Sequence changes in an antibody Fv directed at azurin

The target is azurin: MKKAITLLFLSTLAAPALADECALVIEGNDAMQYNLKEMSVPATCKEVTVTLNHTGKMPVTAMGHNWALATTADYQAVATAGMSAGADNNYLPKDDPRVLAHTKLVGGGESTSVTFKTDGLAGKDLTFFCSFPGHFAMMKGTFKVG

The starting Fv, numbered sequentially along each chain, is: VH: EVQLVESGGGLIQPGGSLRLSCAASGFDLKWYQVSWVRQAPGKGLEWVSVIFHAGDTYYADSVKGRFTISRDNSKNTLYLQMSSLRAEDTAVYYCARPDFSALGYWGQGTMVTVSS VL: DIQMTQSPFTLSASVGDRVTITCRASQSIGNGLNWYQQKPGKAPKLLIYAADELQSGVPSRFSGSESGTDFTLTISSLQPEDFATYYCQQSNPANSTFGQGTKVEIK

Predicted structure:
């Protein structure tokens, strides 16, 4: 009589990898376009990470992109003031409280990230934009916390 | 007030050279990407060249190798050096500056006539 | 290069008419299209940027729209001062291209 050894395979159900709801990716290209017009995170996000990928080939000096966040009421004034602030300040007014978050400037094939806290941002009317001179007219969108 | 004033146009023979100037006032040229746009008599607008605020330059294929855009920030002046001129280069030449992403400020233009 | 095909080339209209001018891009340009007005002997004047954004000081009878690679300038009720030539432009600053133009003439 051969004893059948029943091996109980404990299949550990691997939980599917959860997407990080608080980490967002956006692209900017050589046509002066973001790939997104809207970005959002749940109100449960205490911090947000935004990664900007420049999918183009043009240099930062001609087609530089960043990702900057302001209230919708302020973003145009911030972008306009940023023109004279220069590339060393990422075309953003230095130490300006209207700049809620920003990445550095990047050129084609480069990537950059910013992590910022959502304190006081839930329910606010926010705009993300590229502050490279003239880009905010085409490179902008709405940002929501909640 | 923002102003752009072109000068240096005139009559030139084919194969000749000419330098156009664009005097800017009411803003600092160094902070803007500034363009040349031309219009042949009775024809449409044609983009010619741009210089970016950091100095990178780009050209339409029709003028590449023959035209050079440059600027002198101390004089607040944009230039277009044209060489090996052809009859099809006959046009009014405008300089233009962006207002946001579009050309919101234009000069009055200067006429270049290439004729034998 | 991105080709901008503008139509019609010439349009006859009366004061009060609704006028529609179209521009087609040879490939996707997003909302990167501008509209200009030019009167004889004058420099072009910017009307609309980013496909549908009205430039400051431009009357509200002008509007822009987009569908895919097709772009439209509309004048809702033509005025005497609107008889001019209109140009679209794709707005890539390093390799911009204009449409051929549409001349709006009095009928």
């Amino acid at each position: 009589m051969k004893k059948a050894i029943t091996l109980l395979f404990l299949s550990t159900l691997a939980a599917p990898a959860l997407a990080d709801e608080c980490a967002l990716v956006i692209e900017g290209n050589d046509a002066m376009q973001y790939n997104l017009k809207e970005m959002s995170v749940p109100a449960t996000c205490k911090e947000v990470t935004v990664t900007l990928n420049h999918t183009g080939k043009m240099p930062v000096t001609a087609m530089g992109h960043n990702w900057a966040l302001a209230t919708t009421a302020d973003y145009q004034a911030v972008a306009t003031a940023g023109m004279s602030a220069g590339a060393d300040n990422n075309y953003l007014p230095k130490d300006d409280p209207r700049v809620l978050a920003h990445t550095k400037l990047v050129g084609g094939g480069e990537s950059t990230s910013v992590t910022f806290k959502t304190d006081g941002l839930a329910g606010k009317d926010l705009t993300f934009f590229c502050s490279f001179p003239g880009h905010f007219a085409m490179m902008k969108g709405t940002f929501k916390v909640g | 007030e923002v102003q752009l004033v072109e000068s240096g146009g005139g009559l030139i023979q084919p194969g000749g050279s000419l330098r156009l100037s664009c005097a800017a006032s009411g803003f600092d040229l160094k902070w803007y990407q500034v363009s040349w746009v031309r219009q042949a008599p009775g024809k449409g607008l044609e983009w010619v060249s741009v210089i970016f605020h950091a100095g990178d330059t780009y050209y339409a294929d029709s003028v590449k190798g023959r035209f050079t855009i440059s600027r002198d920030n101390s004089k607040n002046t944009l230039y277009l050096q044209m060489s090996s001129l052809r009859a099809e280069d006959t046009a009014v030449y405008y300089c233009a500056r962006p207002d946001f992403s579009a050309l919101g400020y234009w000069g009055q233009g200067t006429m270049v006539t290439v004729s034998s | 290069d991105i080709q901008m095909t503008q139509s019609p080339f010439t349009l006859s209209a009366s004061v009060g008419d609704r006028v529609t001018i179209t521009c087609r891009a040879s490939q996707s340009i997003g909302n990167g299209l501008n509209w200009y007005q030019q009167k004889p002997g004058k420099a072009p004047k910017l009307l609309i940027y980013a496909a549908d954004e009205l430039q400051s000081g431009v009357p509200s009878r002008f509007s822009g729209s987009e569908s895919g690679t097709d772009f439209t300038l509309t004048i809702s009720s033509l005025q005497p001062e609107d008889f001019a030539t209109y140009y679209c432009q794709q707005s890539n600053p390093a390799n911009s291209t204009f449409g051929q133009g549409t001349k709006v003439e009095i009928k």

All structures and effects on binding described here are computed rather than measured, and they may be mistaken.

Trial 1 combines heavy-chain His53Phe and Phe100Asn. His53 rests against azurin Tyr91 and hydrogen-bonds to it, while Phe100 lies on azurin Phe136 and Ala137. The calculation strongly disfavors the pair relative to the starting design. No reliable pose emerges. Phenylalanine cannot supply the histidine's hydrogen bond, which may contribute, but the two changes are not separated.

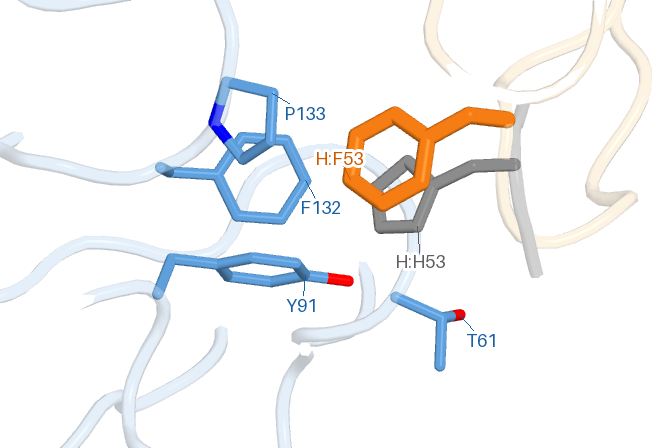
Heavy-chain His53Phe is shown with azurin Tyr91, Phe132 and Pro133, with the old side chain gray, the new one orange and target residues blue. Throughout, dashed lines are the polar contacts of just the one model drawn; the text counts only contacts that most of the models share.

Trial 2 makes heavy-chain Asp56His and light-chain Asn31Ser. Asp56 hydrogen-bonds to azurin Thr61 and fits against both Thr61 and Ala62, whereas Asn31 only grazes azurin Met138. This variant is heavily disfavored and cannot be placed on the target with confidence. A bulkier ring may suit the threonine less well than a compact carboxylate, although the light-chain change could also matter.

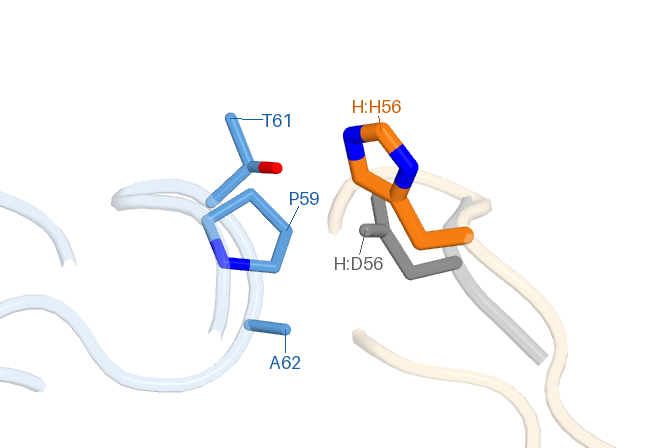
Heavy-chain Asp56His is shown beside azurin Pro59, Thr61 and Ala62.

Trial 3 makes heavy-chain Asp56Gly alone, removing the side chain that meets azurin Thr61 and Ala62. The calculation disfavors it by a wide margin, and the starting design remains the running best. The pose is again uncertain. Loss of the hydrogen bond and added loop flexibility are both plausible causes.

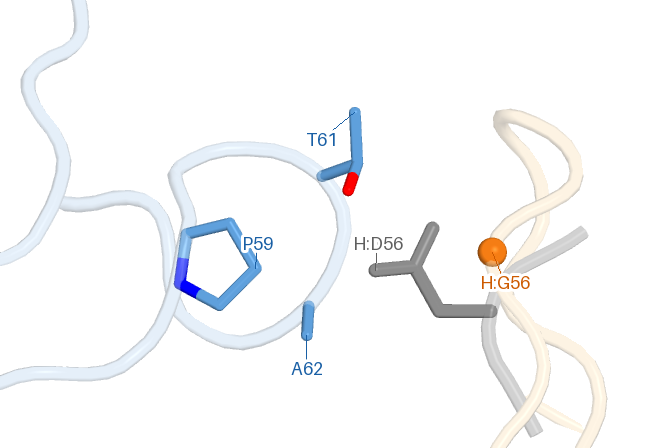
Heavy-chain Asp56Gly is shown beside azurin Pro59, Thr61 and Ala62.

Trial 4 pairs heavy-chain Phe100Asn with light-chain Gly30Leu. Phe100 covers azurin Phe136 and Ala137, and Gly30 scarcely reaches azurin Gln33. The pair is favored and becomes the running best. Asn100 keeps the Ala137 contact, and Leu30 settles against Gln33. Heavy-chain Ser101 gains a hydrogen bond to the azurin Gly134 backbone, and heavy-chain Phe52 and light-chain Pro93 reach azurin Met58 and Met32, respectively, while heavy-chain Tyr32 leaves azurin Met83. The leucine's added surface and a resettled interface may explain the gain. Asn100 is tolerated here, which casts suspicion on His53Phe in trial 1.

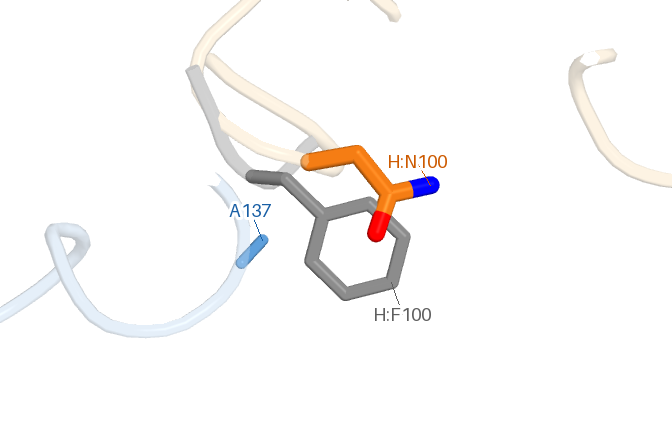
Heavy-chain Phe100Asn is shown with azurin Ala137, with the old binder laid onto the new pose.

Trial 5 introduces heavy-chain Ser101Leu and light-chain Asn31Asp. Ser101 touches azurin Met32 and Met138 and bonds to the Gly134 backbone, and Asn31 now hydrogen-bonds to azurin Gln33. The result is strongly disfavored. Asp31 keeps its hydrogen bond, and Leu101 meets both methionines but loses the bond to Gly134. Leucine may be too large for this space, though the new charge on the light chain could share the blame.

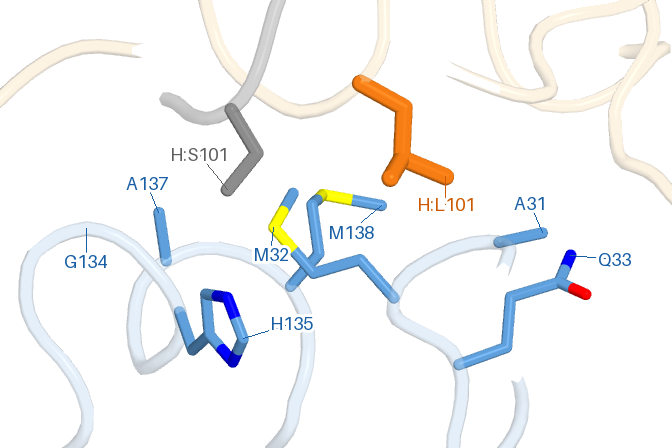
Heavy-chain Ser101Leu is shown among azurin residues including Met32, Gly134 and Met138.

Trial 6 tests heavy-chain His53Phe with light-chain Ala94Ser. In the running best, His53 hydrogen-bonds to azurin Tyr91 and nestles against Tyr91, Phe132 and Pro133, while Ala94 touches azurin Met58. The calculation disfavors this combination. Both new residues keep the same neighbors, but the bond to Tyr91 disappears. That loss is a likely cost, as is placing a polar hydroxyl beside a methionine.

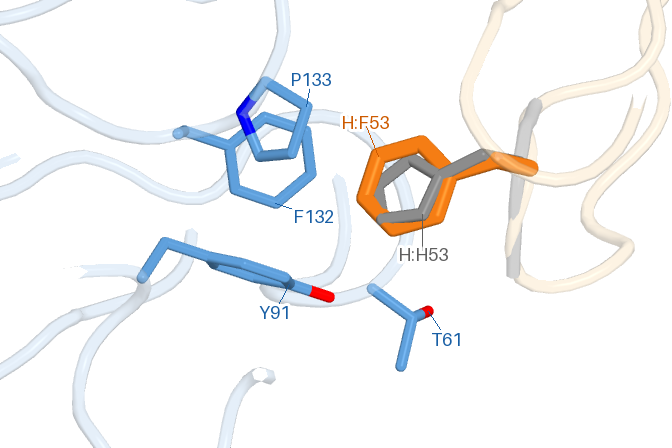
Heavy-chain His53Phe is shown with azurin Thr61, Tyr91, Phe132 and Pro133.

Trial 7 is the single change light-chain Asn31Gly, at the residue that hydrogen-bonds to azurin Gln33. It is sharply disfavored. Gly31 only brushes Gln33, and the effects spread: heavy-chain His53 loses azurin Phe132, heavy-chain Ser101 loses its bond to azurin Gly134, and light-chain Pro93 leaves azurin Met32. In this background, the asparagine seems to help hold an arrangement on which several loops depend.

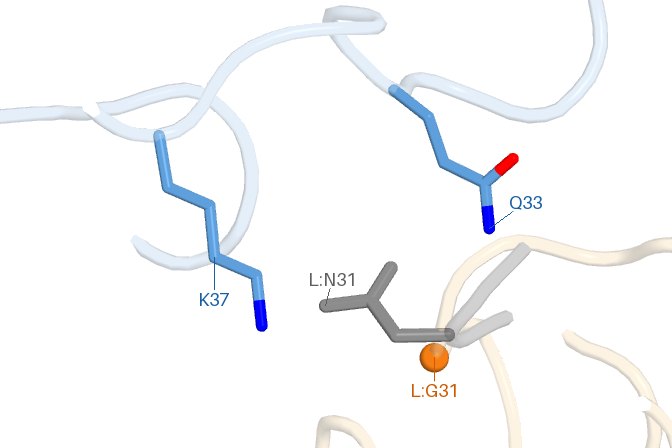
Light-chain Asn31Gly is shown near azurin Gln33 and Lys37.

Trial 8 combines heavy-chain Ser101Gly with light-chain Ile29Thr and Asn31Gly. Ser101 contacts azurin Met32, Gly134 and Met138, and both Asn31 and the Ile29 backbone hydrogen-bond to azurin Gln33. The calculation is essentially indifferent, so the trial 4 design stays the running best. All three new residues make only glancing contact, and light-chain Leu30 comes off Gln33. In exchange, light-chain Tyr49 lies against azurin Ala137 and Met138, and light-chain Asp52 forms a salt bridge with azurin Lys37. Removing the serine side chain may permit a different fit that needs Asn31 less.

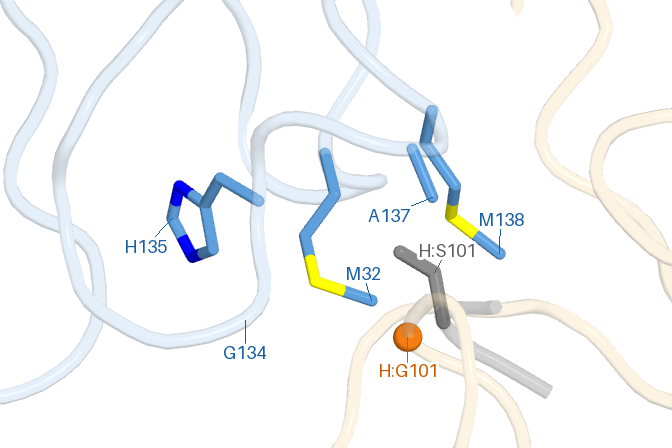
Heavy-chain Ser101Gly is shown with azurin Met32, Gly134, His135, Ala137 and Met138.

Trial 9 makes heavy-chain Phe52Trp and His53Ser together with light-chain Asn31Leu. Phe52 sits on azurin Met58 and Ala62, His53 engages azurin Tyr91, Phe132 and Pro133, and Asn31 bonds to azurin Gln33. The set is strongly disfavored. Without a dependable pose, contacts cannot explain the result, but the changes enlarge one packed ring and replace two hydrogen-bonding residues at once.

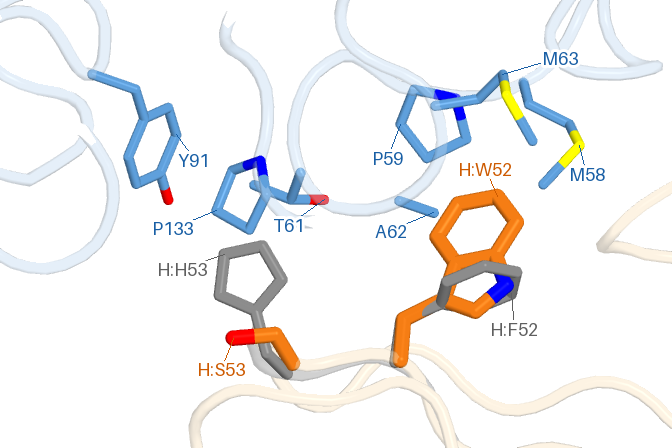
Heavy-chain His53Ser and Phe52Trp are laid onto the earlier design's pose, near azurin Met58, Ala62, Tyr91 and Pro133.

Trial 10 joins heavy-chain Gln33Tyr and Ser101Gly to light-chain Asn31Gly. Heavy-chain Gln33 just reaches azurin Met32, Ser101 contacts azurin Met32, Gly134 and Met138, and Asn31 bonds to azurin Gln33. Favored by the calculation, all three changes enter the running best. The new residues touch the target only lightly, and light-chain Ile29 loses its backbone bond to azurin Gln33. However, light-chain Leu30 gains azurin Asn35, and light-chain Tyr49 gains azurin Ala137 and Met138, so the benefit appears indirect. The advantage over trial 8 could come from adding Tyr33 or from keeping Ile29.

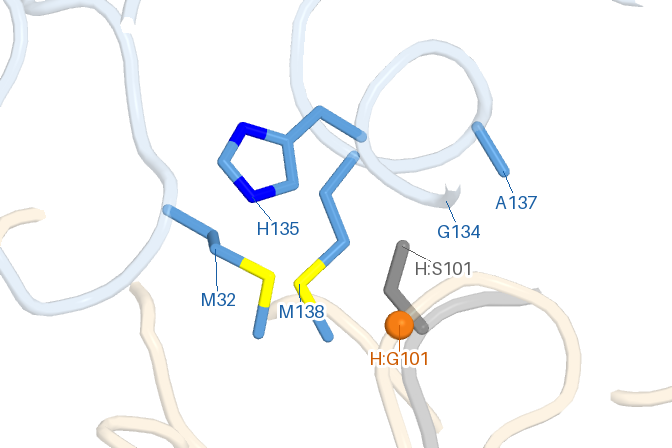
Heavy-chain Ser101Gly is shown amid azurin Met32, Gly134, His135, Ala137 and Met138.

Trial 11 makes only heavy-chain Tyr33Trp, where the tyrosine skims azurin Met32. The calculation favors the change, and it is carried forward. Trp33 presses against azurin Met32, Gly134 and His135, and heavy-chain Asp56 regains close packing with azurin Thr61. The broader indole ring probably fills space that tyrosine leaves open.

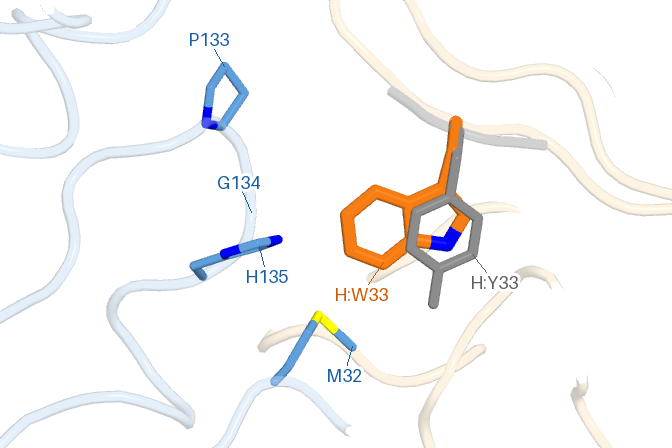
Heavy-chain Tyr33Trp is shown with azurin Met32, Pro133, Gly134 and His135.

Trial 12 combines heavy-chain Phe52Tyr and Gly101Ile with light-chain Ile29Thr. Phe52 rests on azurin Met58 and Ala62. Gly101 lightly touches azurin Met32, Gly134 and Met138, as Ile29 does azurin Asn29, Ala31 and Gln33. The variant is heavily disfavored and yields no trustworthy pose. A branched side chain at 101 may crowd the methionines, and a hydroxyl at 52 may suit its nonpolar neighbors poorly, but neither effect is isolated.

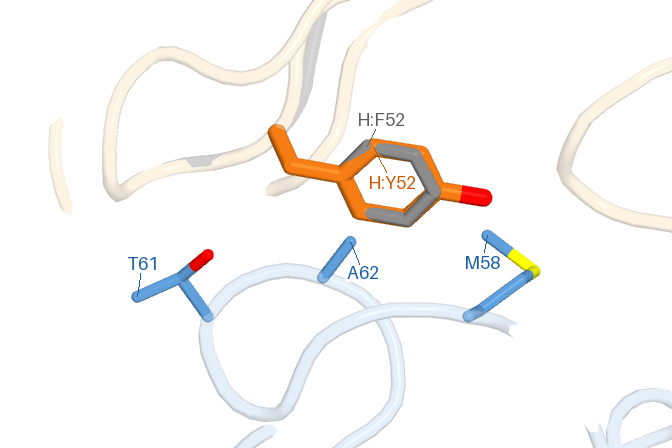
Heavy-chain Phe52Tyr is shown beside azurin Met58, Thr61 and Ala62.

Trial 13 introduces heavy-chain Gly101Ala with light-chain Ile29Phe and Gly31Ser. Gly101 and Ile29 make the faint contacts just described, and Gly31 grazes azurin Gln33. The calculation disfavors these changes by a large margin. Ala101 meets azurin Met32 and Met138, Ser31 hydrogen-bonds to Gln33, and Phe29 finds no lasting partner. Light-chain Glu53 gains a salt bridge with azurin Lys37, and light-chain Pro93 reaches azurin Met63. Yet heavy-chain Trp33 loses azurin Gly134 and His135, and light-chain Leu30 loses azurin Gln33. Even a methyl group at 101 may hold the target away from the tryptophan, although the light-chain changes could also be responsible.

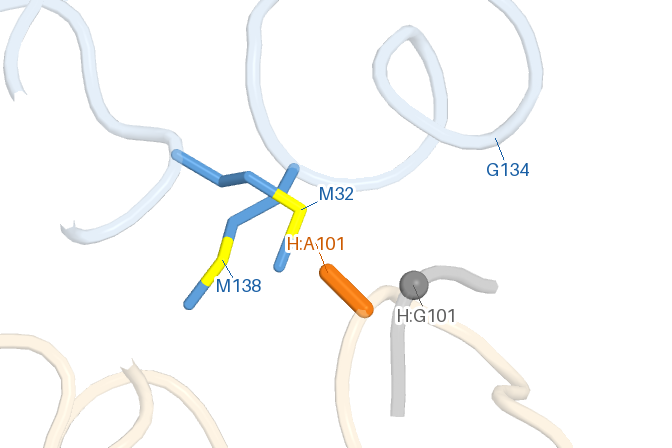
Heavy-chain Gly101Ala is shown with azurin Met32, Gly134 and Met138.

Trial 14 tests heavy-chain Phe52Trp alone, replacing the ring that lies on azurin Met58 and Ala62. It is strongly disfavored, and the complex cannot be modelled with confidence. The site probably lacks room for an indole, and this change may have sufficed to cause the result of trial 9.

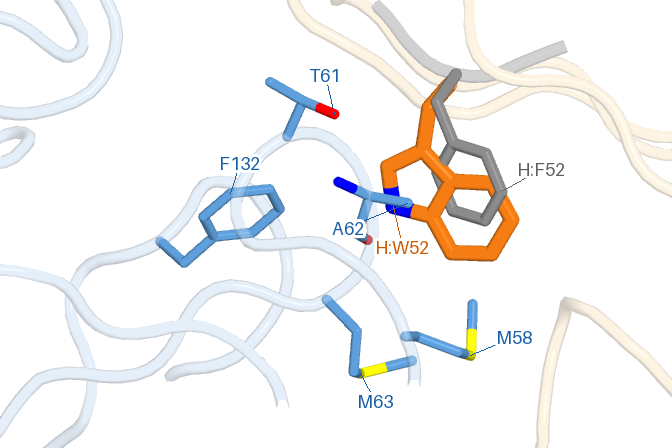
Heavy-chain Phe52Trp is shown near azurin Met58, Thr61, Ala62, Met63 and Phe132.

The best design overall is that of trial 11: VH: EVQLVESGGGLIQPGGSLRLSCAASGFDLKWYWVSWVRQAPGKGLEWVSVIFHAGDTYYADSVKGRFTISRDNSKNTLYLQMSSLRAEDTAVYYCARPDNGALGYWGQGTMVTVSS VL: DIQMTQSPFTLSASVGDRVTITCRASQSILGGLNWYQQKPGKAPKLLIYAADELQSGVPSRFSGSESGTDFTLTISSLQPEDFATYYCQQSNPANSTFGQGTKVEIK

It carries heavy-chain Gln33Trp, Phe100Asn and Ser101Gly and light-chain Gly30Leu and Asn31Gly. The calculation strongly favors it over the starting design and predicts its interface with confidence.

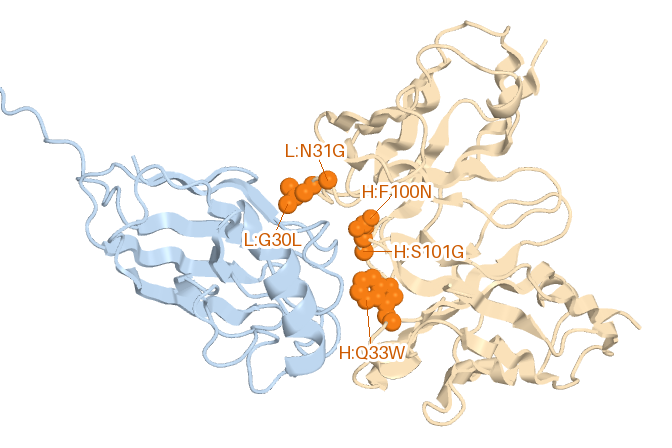
The whole final complex is shown with azurin pale blue, the Fv pale orange and the side chains that differ from the start as orange spheres.

Against azurin, the predictions favor a binder that fits closely over a methionine-rich surface and adds specific polar contacts. On the heavy chain, they favor tryptophan at 33 against azurin Met32, Gly134 and His135, phenylalanine at 52 on azurin Met58 and Ala62, and aspartate at 56 bonding to azurin Thr61. Single changes support each of these. Combined changes suggest a hydrogen-bonding histidine at heavy-chain 53 for azurin Tyr91, glycine at heavy-chain 101, and leucine at light-chain 30 against azurin Gln33 and Asn35.

Several positions that are never varied also carry the modelled interface. Light-chain Tyr49, Ala50 and Ser91 gather around azurin Met138, light-chain Ser91 and Asn92 bond to the target backbone, and light-chain Asp52 and Glu53 pair with azurin Lys37 and Lys140.

The predictions argue against enlarging heavy-chain Phe52, giving up the hydrogen bonds of heavy-chain His53 or Asp56, and probably adding nonpolar bulk at heavy-chain 101. They also argue against making light-chain Asn31Gly by itself, since it is accepted only in combinations that include heavy-chain Ser101Gly.